Interviewer: How does a small helical binder grip a surface that mixes exposed hydrophobic side chains, loop backbone and positive charges? That is the problem at this site on an alpha/beta fold hydrolase from Chromatiaceae.

The target is: MRVVMVHGILDTGRKFRHMQPFLEARGHQCLAPSLTPNDGRHGLEPLAMQLGQVVDAAWGADVRFALIGFSMGGLIARIYLQELGGHRRVNPFIALSAPMAGSLWSWVFWGQGARQMRPGSPLLQRLQRNASALDGMRLYSYWTPLDAVILPANSSVWSLAHNRRIWAACHPCMLWNKQVLHEVAAHLVE

The starting minibinder, 63 residues long, is: MISDKQRKELLAQIENLEASEEYMEANKDDLDEDQLKEVKKEFKLAKKIYKKLLKFLKKQKKK

This is the structural model for those sequences.
Amino acid sequence: MRVVMVHGILDTGRKFRHMQPFLEARGHQCLAPSLTPNDGRHGLEPLAMQLGQVVDAAWGADVRFALIGFSMGGLIARIYLQELGGHRRVNPFIALSAPMAGSLWSWVFWGQGARQMRPGSPLLQRLQRNASALDGMRLYSYWTPLDAVILPANSSVWSLAHNRRIWAACHPCMLWNKQVLHEVAAHLVE
Amino acid sequence: MISDKQRKELLAQIENLEASEEYMEANKDDLDEDQLKEVKKEFKLAKKIYKKLLKFLKKQKKK
């Protein structure tokens, strides 16, 4: 299966340096674009547009794929899916420690993207209102109670998704946790 | 502002950070050098953020 992986704040595609080879060894074709500016200072919408542009440049506009979003990348993915036509191309969508209800971490970062990730932000309300675009898609949300970045950690619990609580030791540990890797791979062959 | 329930969840999450760091130190041989560096950087940053958050939460308790 073709798979696109979206990194979080201050990251690049290198964030998937463990998950990508794991999935490729299982026959999947992966793309992990590095979106800029990675601090999200101009908001998450430009990053979602870049995601679509990179996928189209790599595989063309008619290719279907699975989408994995880590942290901020999970919200970028939702904008792509719900507002940029991505729902017509993607199944499944797998969120890994994404701030679906926001995170209080936004208080220590500046810029439009950080404000958009505040609990109750206009972006989060907008994504709630247009979530029917995801009807019929297989949705998964993974979270760890030990997350130091998603505050509170259960803000990643997403009512539309199959929620998986995994005791990964830290926020980035989700991307190399063996249970997460195997479950993600299993969802890609369903 | 945050609710009393949210405050309790955040305080518990802050307390868990120390236990998570101890767990990762006890299990560091399962990690390669890049993974260990990334984890150590994350805990260092989280400690800085949690100190600021804890001060904020204590100010709210007095109200």

Designer: It lays two helices across the site, and every substitution is made on this binder. All structures and outcomes here are a model's predictions, plausible but unverified by experiment.

Interviewer: Is I2F+A46S tolerated without loss of predicted affinity?

Designer: Yes, predicted affinity even improves, and both substitutions carry forward. In the N-terminal loop, F2 keeps isoleucine's contact with target L104 and adds W107, a natural partner for an aromatic ring. S46, in the second helix, only grazes the target. Binder S20 also gains a hydrogen bond to target A169's backbone, so the credit is hard to assign.

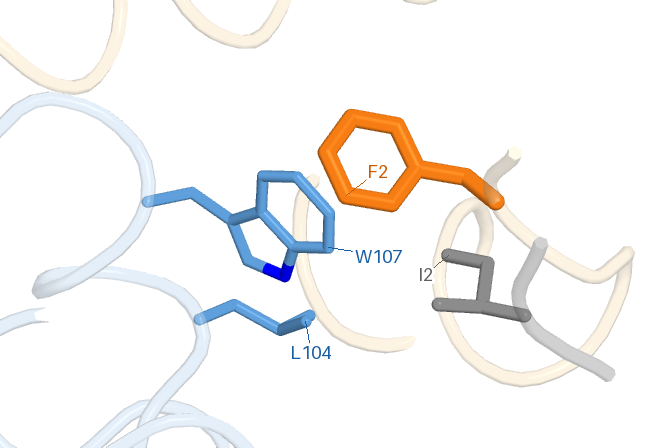
I2F beside target L104 and W107, with the old side chain gray, the new one orange and target residues blue. Each close-up shows one of several predicted models, with close polar atoms joined by dashes; the text follows the consensus of the predictions, so the two can differ.

Interviewer: Does Q35L+S46A undermine the best design so far?

Designer: Yes, predicted binding weakens. In the second helix, leucine still rests against target W176 but cannot make Q35's hydrogen bond to target H18, a likely cost. Position 46 remains marginal.

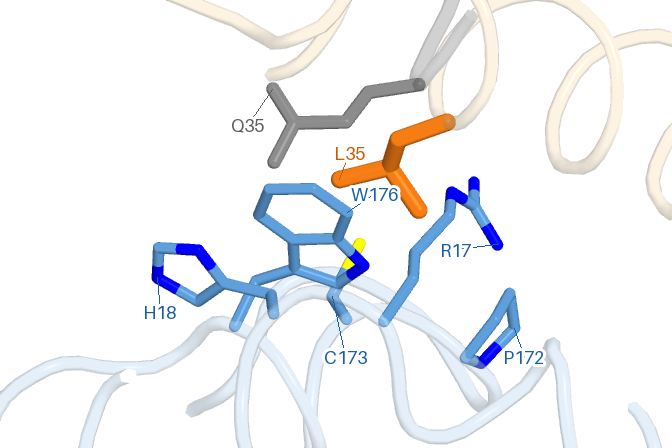
Q35L with target H18, P172 and W176.

Interviewer: Does L10F+F56Y leave predicted binding unchanged?

Designer: Essentially, yes. In the first helix, F10 packs against target L151, which leucine only brushed, while Y56 loses a faint contact with target V108. Neither is kept.

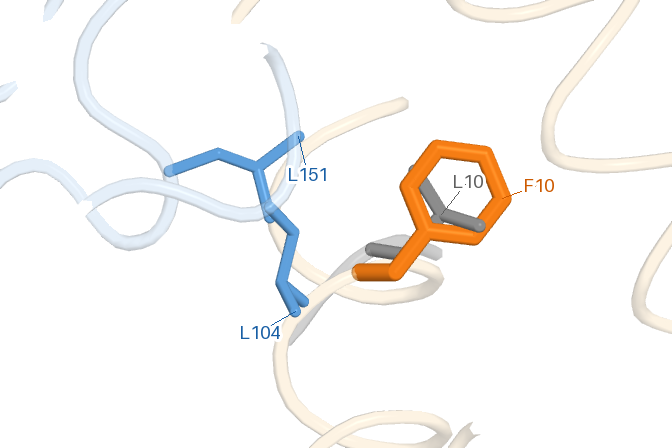
L10F with target L104 and L151.

Interviewer: How does S20W+Q35W affect the bound state?

Designer: It is predicted to be greatly destabilised, with no reliable placement of the binder. S20 and Q35 hydrogen-bonded to target A169 and H18. Bulky indoles may not fit those spots, but without a trustworthy structure that is conjecture.

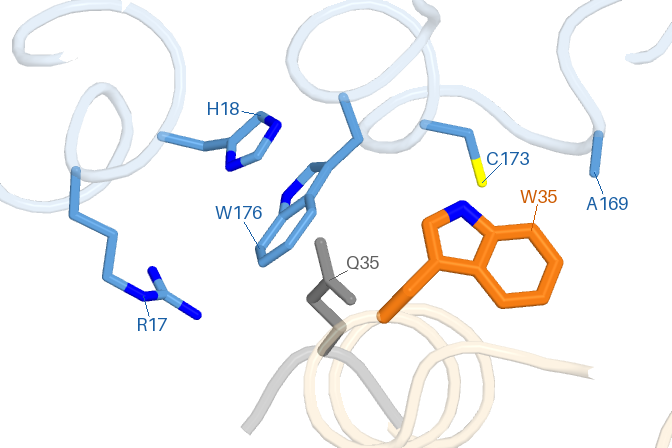
Q35W with target H18, C173 and W176.

Interviewer: Can the binder take E9V+Q13F+E42M+Y50H without losing predicted affinity?

Designer: No, predicted affinity drops. V9 and M42 add hydrophobic contacts, but F13 cannot reproduce glutamine's hydrogen bonds to the backbone of target D147, I150 and A153. H50 also loses tyrosine's bond to target A148. The extra packing apparently fails to repay those losses.

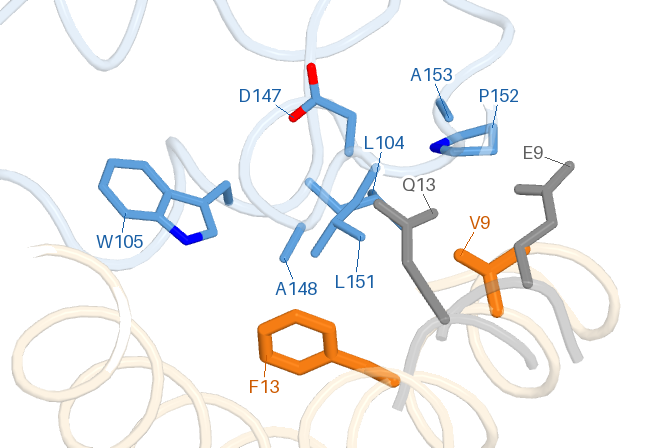
Q13F and E9V with target L104, D147, L151, P152 and A153.

Interviewer: Does L45E+I49V erode what already works?

Designer: No, it keeps pace in the predictions, though it is not adopted. In the second helix, E45 largely lets go of target W105, and the shorter V49 holds W105 and V108 but loses F109. This patch seems to tolerate some trimming.

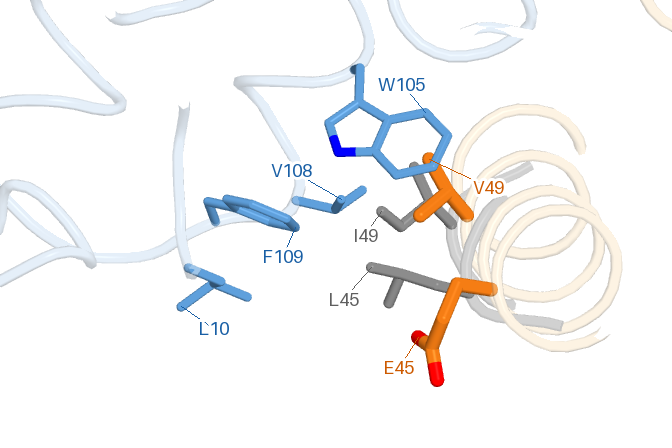
I49V and L45E with target W105, V108 and F109.

Interviewer: Does predicted binding stay the same with E9Q+D34E+E42H+I49V?

Designer: No, it goes up, and this becomes the best design so far. H42 lies against target C170 as well as P172, where glutamate met only P172. The longer E34 keeps the salt bridges to target R14 and R17 and adds packing against R17. Q9 and V49 retain their predecessors' partners. No single substitution can claim the gain.

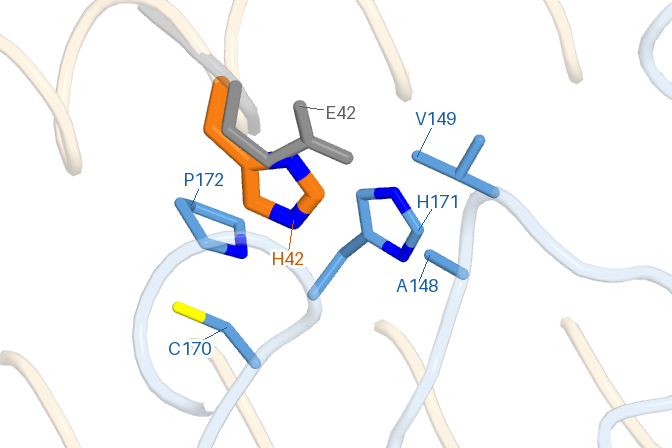
E42H with target C170, H171 and P172.

Interviewer: What does Q13N+M24G+E38K+L53Y do to the bound state?

Designer: It is severely destabilised in the model, which finds no convincing arrangement. E38 formed salt bridges with target K15 and R17, so lysine plausibly brings repulsion. Glycine also removes M24's packing on target A169 and C173, and tends to loosen helices. The changes to Q13, which bonded to target backbone, and L53, which met target V108, may contribute too.

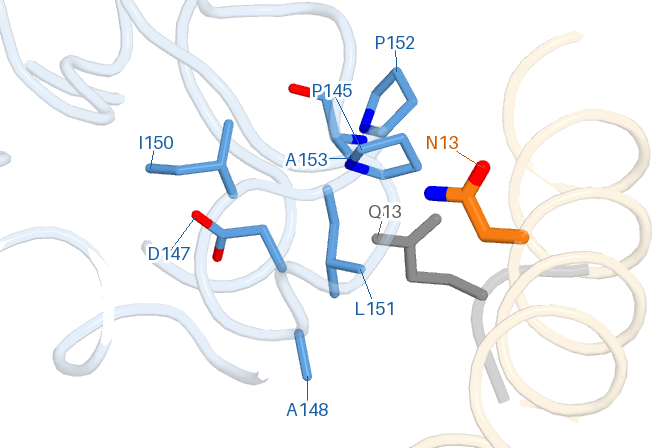
Q13N with target D147, A148 and L151.

Interviewer: Is predicted affinity preserved with L10I+F43Y?

Designer: Yes, it even rises, and both are kept. I10 packs against target L104, whereas leucine only skimmed L151. Y43 hardly touches the target, but binder Y23 gains packing on target L146 and a hydrogen bond to W167's backbone, while binder Q13 switches its bond from D147 to A148. The benefit may be partly indirect.

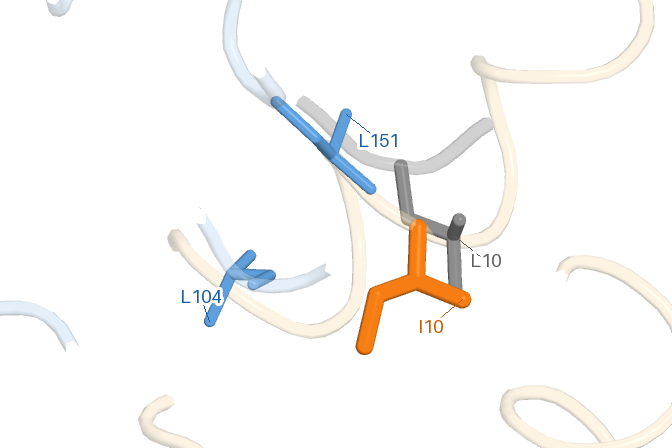
L10I with target L104 and L151.

Interviewer: Does Q13R+E22A undercut the best design so far?

Designer: Yes, it is predicted to bind less well. Arginine bonds to the backbone of target P145 instead of A148, and binder Y23 loses its hold on target L146 and W167. Position 22 has no steady contact either way, so I suspect the longer side chain at 13.

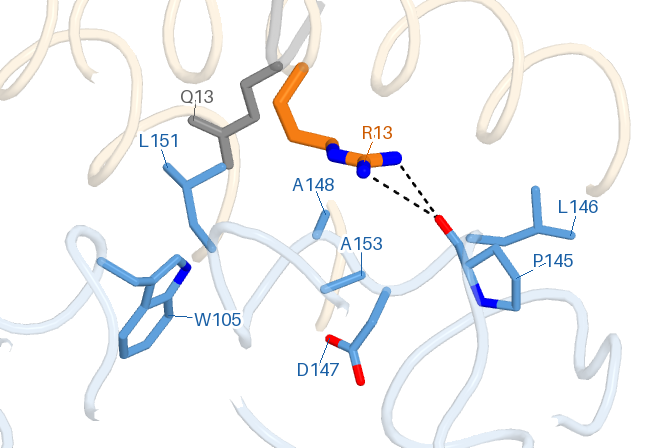
Q13R with target P145, A148 and L151.

Interviewer: Is predicted binding unchanged by H42R+L45A?

Designer: No, it falls sharply. R42 loses target C170 and puts a positive charge near target K15, while alanine barely reaches target W105. Since L45E was tolerated in an earlier design, repulsion is the likelier explanation.

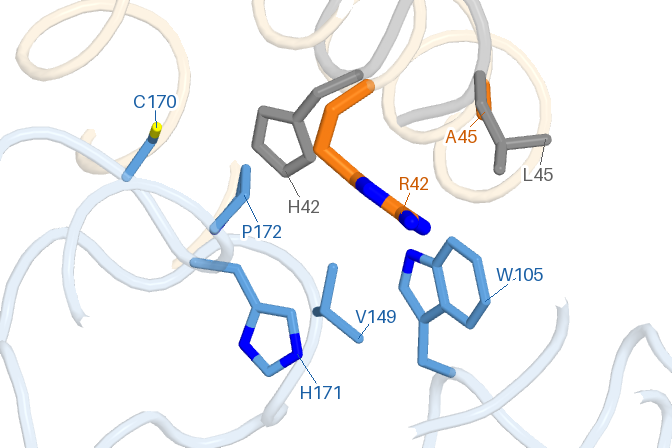
H42R and L45A with target W105, C170 and P172.

Interviewer: How would you characterise the impact of M1V+F2I+L45K+F56L?

Designer: The modelled complex is strongly destabilised. I2 loses phenylalanine's contacts with target L104 and W107. F56 by now packs on target W107 and V108, whereas leucine only brushes V108. K45 still meets target W105 and adds F109, and position 1 stays peripheral. Removing both rings from around W107 probably matters most.

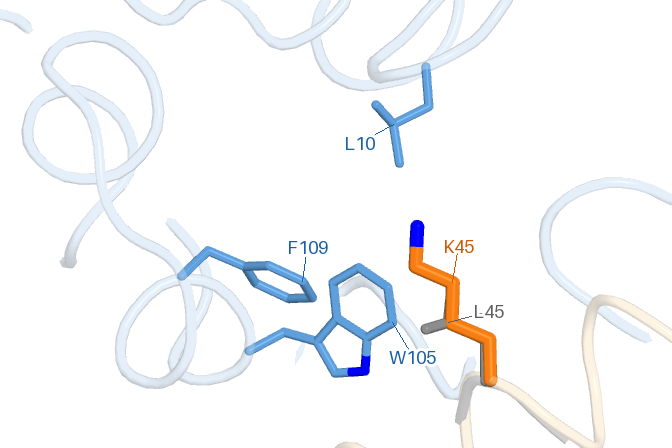
L45K with target W105 and F109.

Interviewer: Is S20M+H42N tolerated without a predicted cost?

Designer: No, predicted affinity is reduced. Methionine trades serine's hydrogen bond to target A169 for packing on L146 and A148. The smaller N42 keeps target P172 but loses C170. Either could be responsible.

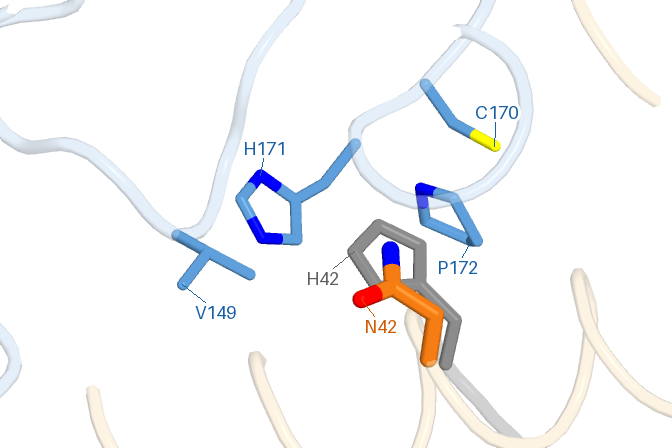
H42N with target C170 and P172.

Interviewer: Does Y23F+H42N undermine the existing interface?

Designer: Yes, predicted binding is weaker. F23 still packs on target L146 and A169 but lacks the hydroxyl to bond with W167's backbone. N42 again misses target C170, so their effects cannot be separated.

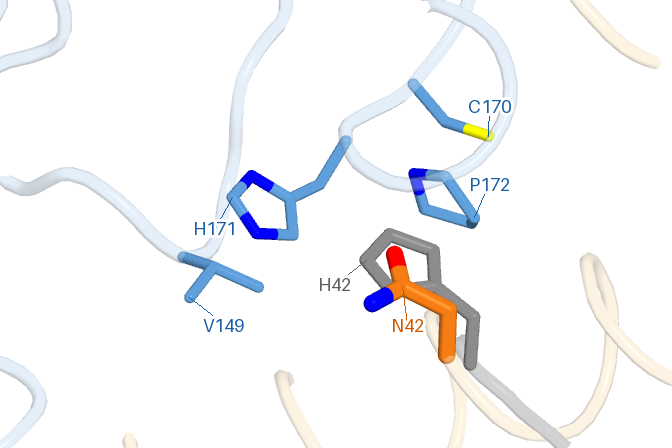
H42N beside target C170, H171 and P172.

Interviewer: Does Q13R+Y23F leave predicted binding where it is?

Designer: No, it goes down. R13 again bonds to target P145 rather than A148, F23 barely reaches target A169, and binder S20 loses its bond there. The first helix seems to sit less snugly against the target's loops.

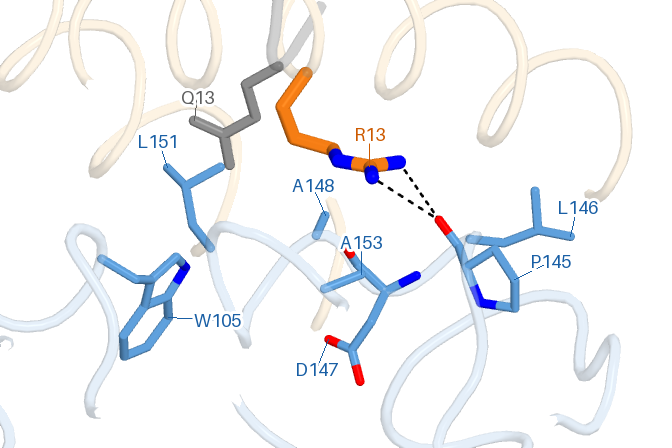
Q13R with target P145, D147, A148 and L151.

Interviewer: What is the effect of Y23F+H42E+L45E+F56L on the bound state?

Designer: The model has it destabilised. F23 gives up the bond to target W167, E45 leaves target W105, and L56 only grazes target W107 and V108. E42 keeps both target C170 and P172, so those contacts alone do not preserve predicted binding.

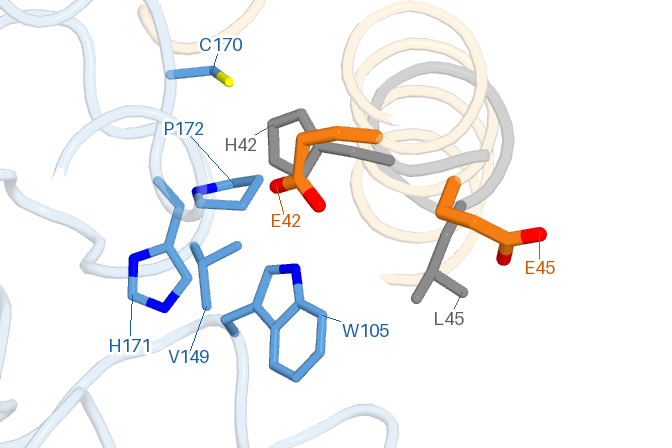
H42E and L45E with target W105, C170 and P172.

Interviewer: Which design is best overall?

Designer: The one carrying I2F+E9Q+L10I+D34E+E42H+F43Y+A46S+I49V. It is predicted to bind far better than the start, with a confidently modelled interface.

Its sequence is: MFSDKQRKQILAQIENLEASEEYMEANKDDLDEEQLKEVKKHYKLSKKVYKKLLKFLKKQKKK

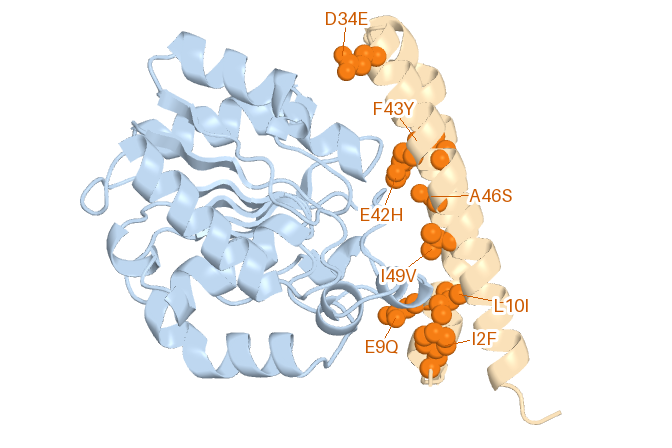
The final complex, with the target pale blue, the binder pale orange and side chains that differ from the start as orange spheres.

Interviewer: What does this target want from a binder?

Designer: The predictions favor hydrophobic cover for target L104, W107 and V108, with phenylalanines at binder positions 2 and 56 and aliphatic side chains at 10, 49 and 53. Along the target's loops they favor hydrogen bonding to backbone, through binder Q13, a small S20 and the hydroxyl of Y23. Against target R14, K15 and R17 they favor acids at binder 34 and 38, with Q35 bonding to target H18 and histidine at 42 resting on target C170 and P172.

They disfavor positive charge at 38 or 42, bulky replacements at 13, 20 or 35, and trading hydrogen bonds for extra hydrophobic contact. Because the substitutions come in groups, each of these preferences remains an inference.